The starting design is a 118-residue nanobody that sits against the strands, loops and a helix of its target, a DUF2188 domain-containing protein from Fibrella aestuarina.

Target sequence: MRQKVYTVELFSSMQKWGIQLTDSDKRFPFFEFHPTQSEAVRLAREAAAVDQQKGIVARVVVKDEQGGPEQTYTYSLGT

Starting binder: EVQLQASGGGLVQPGGSLRLSCAASGISISTYAMSWYRQAPGKQREVVATIQAYDITQYQDSVEGRFTISRDMAKNTVYLQMNSLKPEDTAVYFCNAERLLRGPLDYWGQGTQVTVSS

In silico complex, binder last:
Amino acid sequence: MRQKVYTVELFSSMQKWGIQLTDSDKRFPFFEFHPTQSEAVRLAREAAAVDQQKGIVARVVVKDEQGGPEQTYTYSLGT
Amino acid sequence: EVQLQASGGGLVQPGGSLRLSCAASGISISTYAMSWYRQAPGKQREVVATIQAYDITQYQDSVEGRFTISRDMAKNTVYLQMNSLKPEDTAVYFCNAERLLRGPLDYWGQGTQVTVSS
């Protein structure tokens, strides 16, 4: 089952909020960087929703400024 | 119109070196994950190396330490320096541009042949 995980966390050395995409079908993670957590979360959730429409299980894992857990959004396929 | 123009392939002996180039037009490589893929006859296309924002680089295990991906933002060009070439590196090499969301999600260039043979 193909799965995608979008992890949103602060890369403090860059002062940017990164989206790291891990995809079970891909060897390498993807990275995109955004100026705010809210923008990164919005884009990650948009991408995860599109994945769900394509039959791909996705999650968005959001971390706070200290790298601790803040929120997880799940985009599962129904059973 | 987006174009990715790959070049620099050829025939080399084992232990030799080649440098591949991927000149991009119609996009800025700074906003894409730029990758080199390769495909040998009868095999699936596989990712070899990727360069992303802030020069984050990733390599397939079989090429790490021998290949180096880099980019020149002024020339809008990505490179693959291939050292210590082995017969198993023989393949057609393709340049790819991909990003997470917004507009077309990926683009492919035409391949350039690399042949490593005695």

Every structure and binding outcome here is computed, not measured. Numbering is sequential along each chain, without an antibody scheme.

The binder's CDR2 follows an aromatic stretch of the target from Phe28 to Phe33. Binder Gln52 and Gln58 hydrogen-bond to its backbone, while Ala53, Tyr54 and Ile56 gather around target Phe33. Ala33 in CDR1 touches target Phe30, and framework Val47 meets target Arg27 and Phe28. In CDR3, Glu98 pairs with target Lys26, and Leu100 and Leu101 cover a largely hydrophobic patch.

## Trial 1: Q58M

Q58M, placed in the starting design, favorably shifts predicted binding. Gln58 lies against target Phe28 and Pro29 and hydrogen-bonds to the Pro29 backbone. Methionine gives up that bond but keeps both neighbors and reaches target Phe31, suggesting that flexible nonpolar packing is worth more here. This design becomes the baseline, the best so far, on which changes are tested.

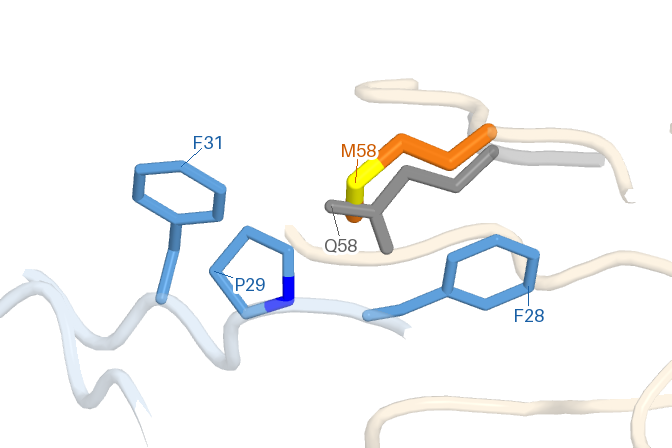
Q58M beside target Phe28, Pro29 and Phe31, with the old side chain gray, the new one orange and target residues blue. Dashes in these pictures mark polar contacts in a single prediction; a bond that most other predictions lack is treated as absent in the text.

## Trial 2: T50F

With T50F, the binder is expected to bind far less readily. Thr50 in CDR2 rests on target Phe28, whereas the phenylalanine variant cannot be placed reliably on the target. There may be too little room for a ring.

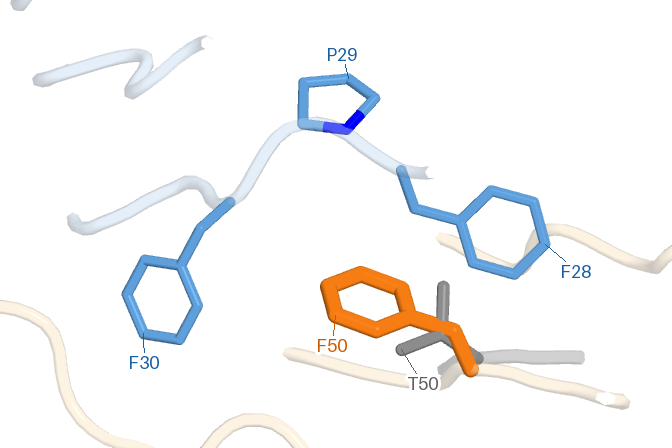
T50F with target Phe28, Pro29 and Phe30.

## Trial 3: A33M

A33M, compared with the baseline, produces looser predicted binding. Both side chains touch target Phe30 from CDR1. Methionine finds no additional partner, so its length may simply crowd a site that alanine already fills.

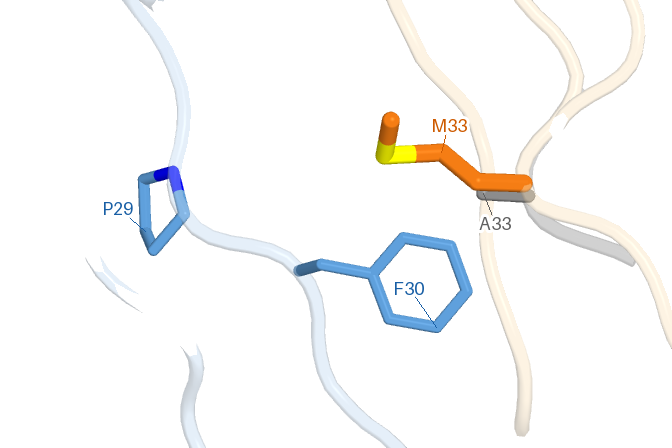
A33M near target Pro29 and Phe30.

## Trial 4: E98Q and L101I

E98Q and L101I, placed in the baseline, unfavorably shift computed binding. Neutral Gln98 loses the salt bridge to target Lys26 and only grazes target Phe30, while Ile101 keeps leucine's contacts with Leu43 and Ala47 on the target helix. The lost charge pair is a plausible cause, though neither change is tested alone.

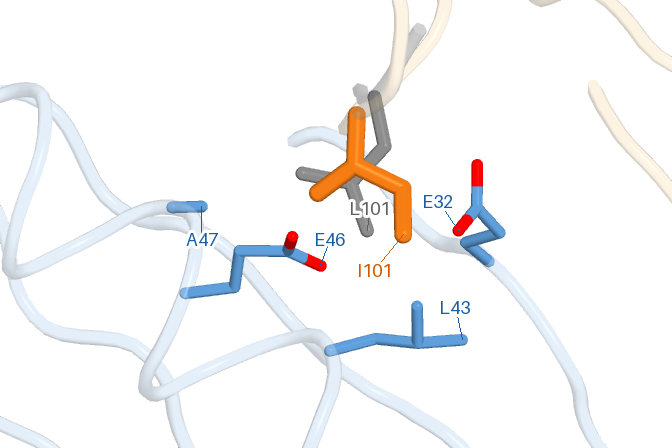
L101I among target Glu32, Leu43, Glu46 and Ala47.

## Trial 5: R99K and P104A

Carrying R99K and P104A, the binder is predicted to bind about as before. In CDR3, Arg99 only brushes target Phe30 and Glu32, and Pro104 skims target Lys54. Their replacements make no lasting contact, and binder Leu101 leaves target Ala47. These contacts appear to matter little, and the baseline stays.

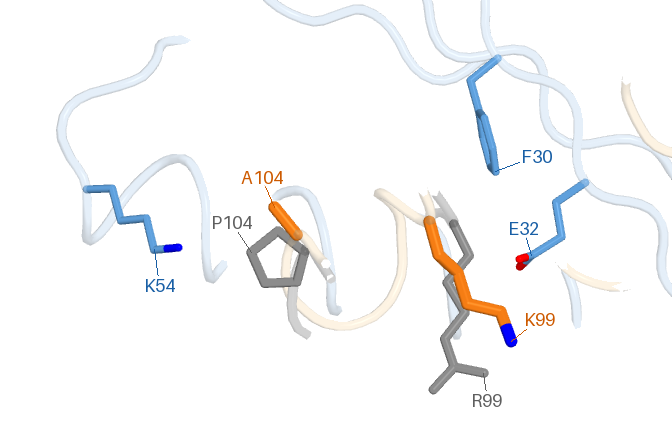
R99K and P104A with target Phe30, Glu32 and Lys54.

## Trial 6: A53V, Y54F and Y59F

A53V, Y54F and Y59F together give looser modelled binding than the baseline. Val53 still meets target Phe33, Phe54 still covers target Met14 and Phe33, and Phe59 remains at the fringe of target Phe28. The changes add bulk and remove hydroxyls in CDR2, but the unchanged contacts do not explain the loss.

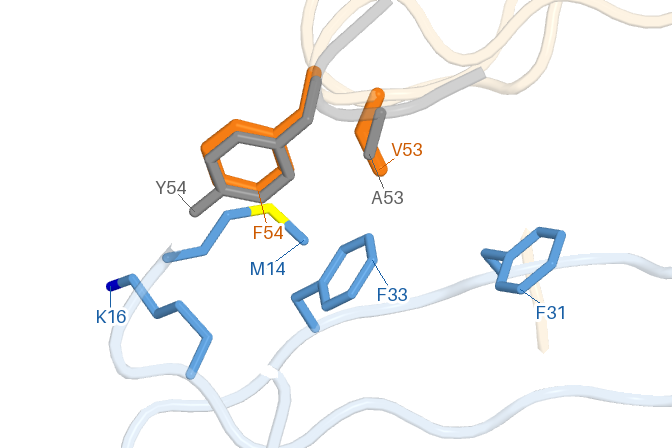
Y54F and A53V near target Met14, Lys16, Phe31 and Phe33.

## Trial 7: Q52V

Q52V in the baseline brings a large unfavorable shift in predicted binding. Gln52 hydrogen-bonds to the backbone of target Pro29 and Phe31, which valine's short nonpolar side chain cannot do. The variant has no dependable bound position, suggesting that these bonds anchor CDR2.

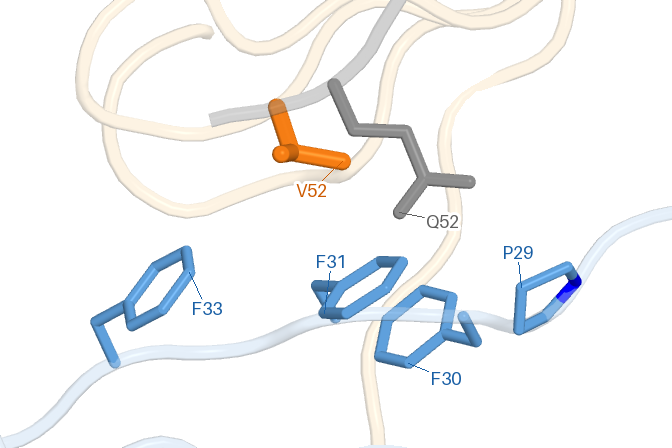
Q52V beside target Pro29, Phe30, Phe31 and Phe33.

## Trial 8: T50R, Y59R and R99L

With T50R, Y59R and R99L, the binder is computed to bind much less readily. Arg50 keeps target Phe28, adds Phe30 and bonds to the Pro29 backbone, while binder Gln52 loses its own bond there. Arg59 hardly reaches target Phe28, Leu99 has no stable partner, and binder Leu101 leaves target Ala47. Arginine at 50 may displace the glutamine anchor, although the three effects cannot be separated.

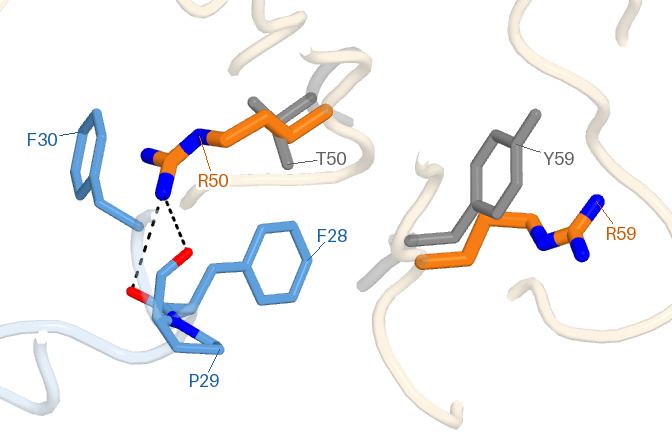
T50R and Y59R with target Phe28, Pro29 and Phe30.

## Trial 9: A53S, L100Q and P104A

A53S, L100Q and P104A produce tighter predicted binding than the baseline. Ser53 stays on target Phe33, and Ala104 makes no regular contact. Leu100 touches target Tyr6, Ile19, Leu21, Phe30 and Glu32, bonding to the last through its own backbone, while Gln100 retains only Leu21 and Phe30.

Elsewhere, binder Arg102 gains a salt bridge to target Glu32, and binder Leu101 leaves target Ala47. CDR3 seems to rearrange, trading some packing for a charge pair. All three changes enter the baseline.

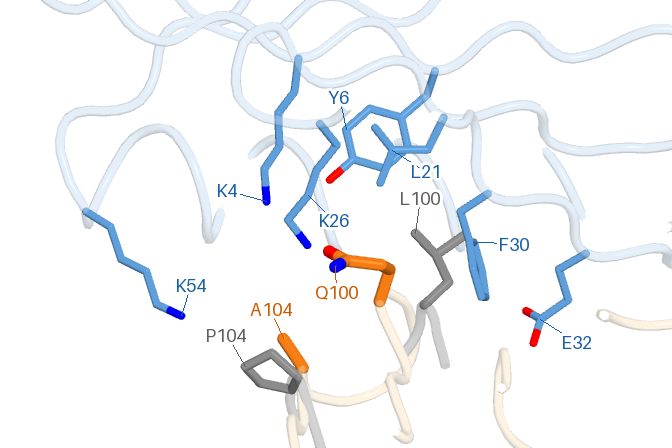
L100Q and P104A with target residues including Tyr6, Leu21, Phe30, Glu32 and Lys54.

## Trial 10: S53A

S53A, placed in the new baseline, leaves predicted binding about where it was. Alanine and serine both lie against target Phe33, so the hydroxyl appears dispensable. Ser53 is kept.

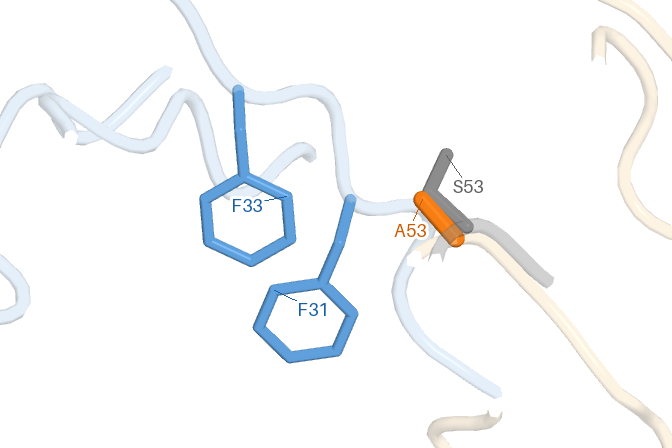
S53A beside target Phe31 and Phe33.

## Trial 11: A104P

With A104P, the binder is expected to bind much as before. Neither residue holds a contact with the target, and Ala104 stays. Since reversing either A53S or P104A has little effect, L100Q is the likeliest source of the gain in trial 9.

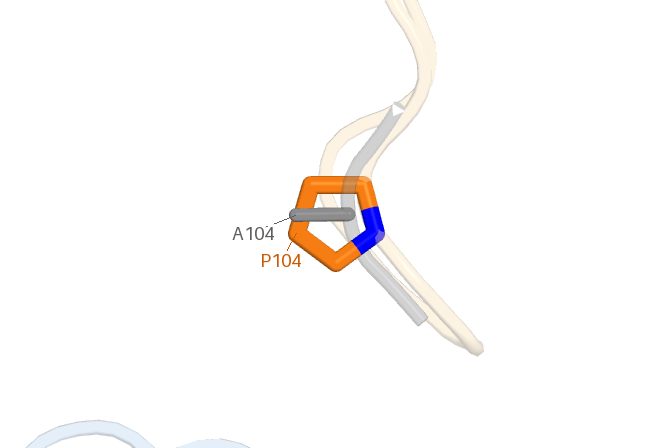
A104P, with no target residue close enough to be drawn.

## Trial 12: Q52V, E98W and R102N

Q52V, E98W and R102N yield far looser computed binding than the baseline. They remove the side chains that bond to the target backbone at Pro29 and Phe31 and pair with target Lys26 and Glu32. No trustworthy bound arrangement emerges. Q52V alone is already very damaging in trial 7, so the cost of the other two is unclear.

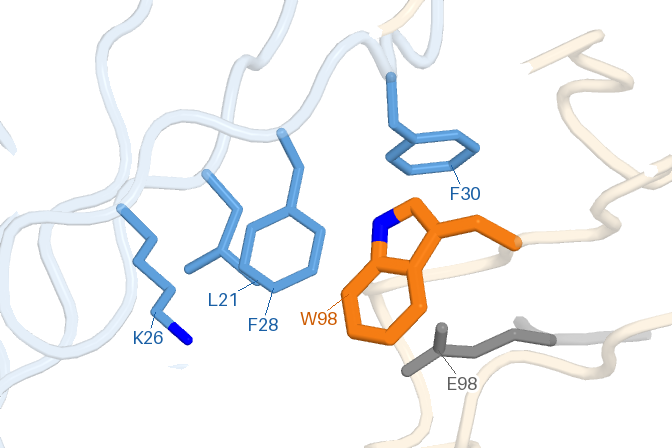
E98W among target Leu21, Lys26, Phe28 and Phe30.

## Trial 13: Y59D and R102Y

Y59D and R102Y in the baseline shift modelled binding sharply for the worse. Arg102 pairs with target Glu32 and leans on target Leu43, and uncharged Tyr102 does neither. Asp59, like tyrosine, only grazes target Phe28. Losing the arginine offers the clearer explanation, but the new charge at 59 may contribute.

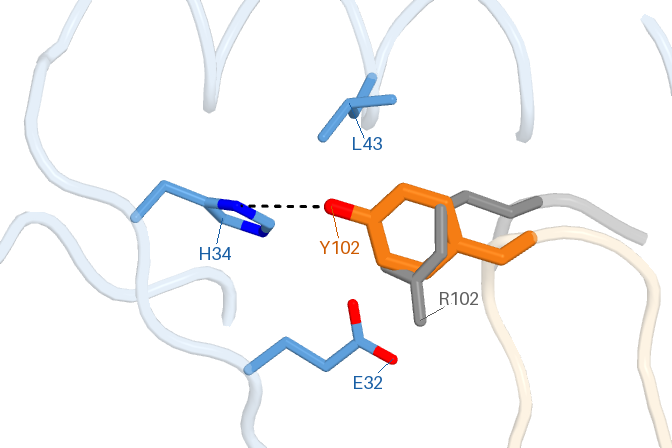
R102Y near target Glu32, His34 and Leu43.

## Trial 14: Q100P and D106N

Given Q100P and D106N, the binder is predicted to bind more readily. Pro100 keeps glutamine's contacts with target Leu21 and Phe30, and neither residue at 106 engages the target steadily, so contacts do not account for the gain. Proline may stiffen CDR3 in a useful shape, or removing a negative charge may help. Both changes join the baseline.

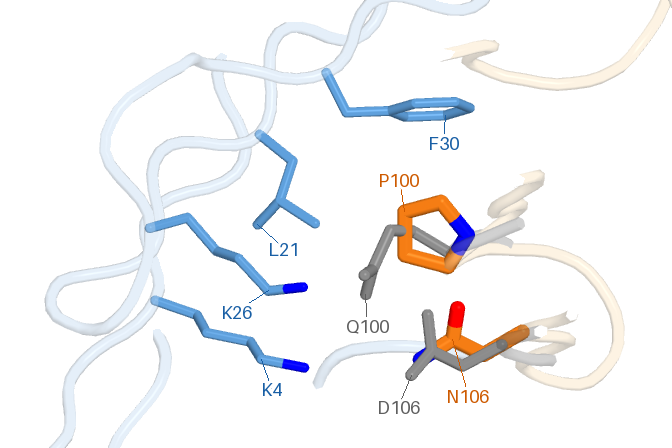
Q100P and D106N with target Lys4, Leu21, Lys26 and Phe30.

## Trial 15: T50Y, Y54M and L101V

T50Y, Y54M and L101V produce much looser predicted binding than the baseline. Tyr50 stays on target Phe28 and bonds to the Pro29 backbone, while binder Gln52 loses that bond and settles against target Phe31. Met54 preserves the contacts with target Met14 and Phe33. Leu101 by now covers target Tyr6, Ile19, Phe30 and Glu32, and the shorter valine loses both rings while gaining Leu43. Crowding at 50, echoing trials 2 and 8, and poorer packing at 101 are both plausible causes.

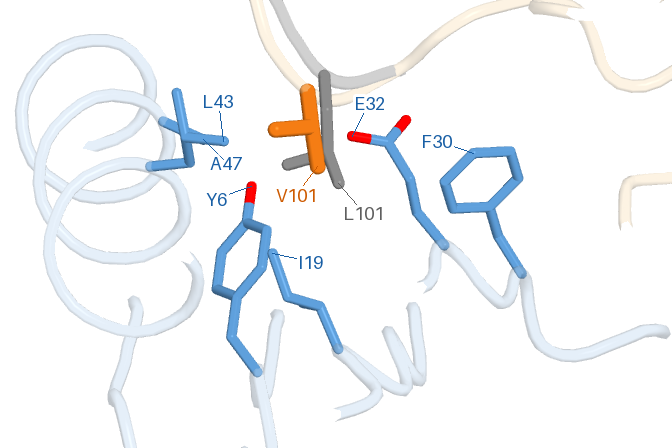
L101V among target Tyr6, Ile19, Phe30, Glu32, Leu43 and Ala47.

## Trial 16: Y54L, P100Y and R102I

Y54L, P100Y and R102I, placed in the baseline, cause a large unfavorable shift in computed binding. Leu54 and Tyr100 keep their predecessors' partners. Ile102 loses both the salt bridge to target Glu32 and the contact with Leu43, and binder Leu101 slips off target Phe30. As in trial 13, this points toward Arg102 without isolating it.

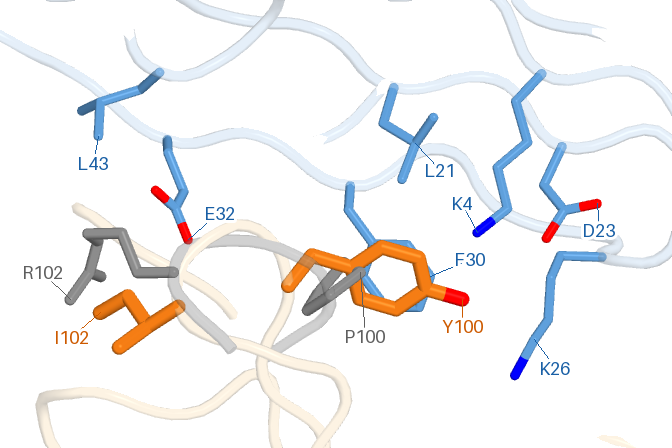
P100Y and R102I with target residues including Leu21, Phe30, Glu32 and Leu43.

## What the target asks of a binder

The best design comes from trial 14. It carries A53S, Q58M, L100P, P104A and D106N, has a confidently modelled interface, and is predicted to bind far better than the start.

Final binder: EVQLQASGGGLVQPGGSLRLSCAASGISISTYAMSWYRQAPGKQREVVATIQSYDITMYQDSVEGRFTISRDMAKNTVYLQMNSLKPEDTAVYFCNAERPLRGALNYWGQGTQVTVSS

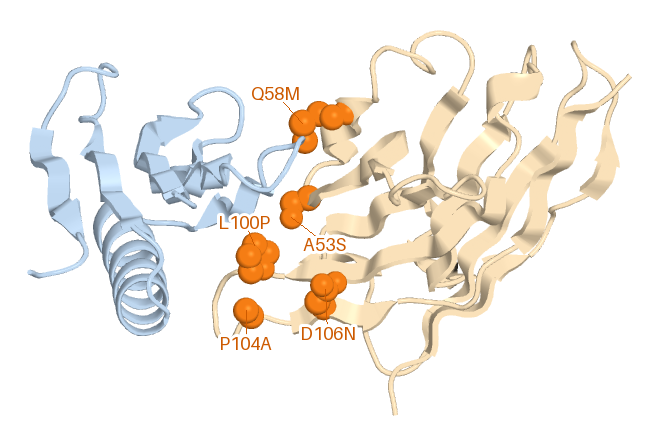
The whole final complex, with the target pale blue, the binder pale orange and side chains that differ from the start as orange spheres.

The predictions favor nonpolar cover for the target's aromatic strand, held by a few polar anchors. Binder Met58, Ile56 and Tyr54 cover target Phe28, Phe31 and Phe33, while binder Leu101 reaches target Tyr6, Ile19 and Phe30. The apparent anchors are an amide at binder position 52 for the target backbone, an acid at 98 for target Lys26, and arginine at 102 for target Glu32. Of these anchors, only Gln52 is tested alone.

Small side chains are favored at binder positions 33 and 50, and alanine or serine serves at 53. Proline at 100 is favored together with asparagine at 106, while 104 accepts proline or alanine. The predictions discourage removing an anchor or adding bulk at 33 or 50, even where the larger residue makes new contacts.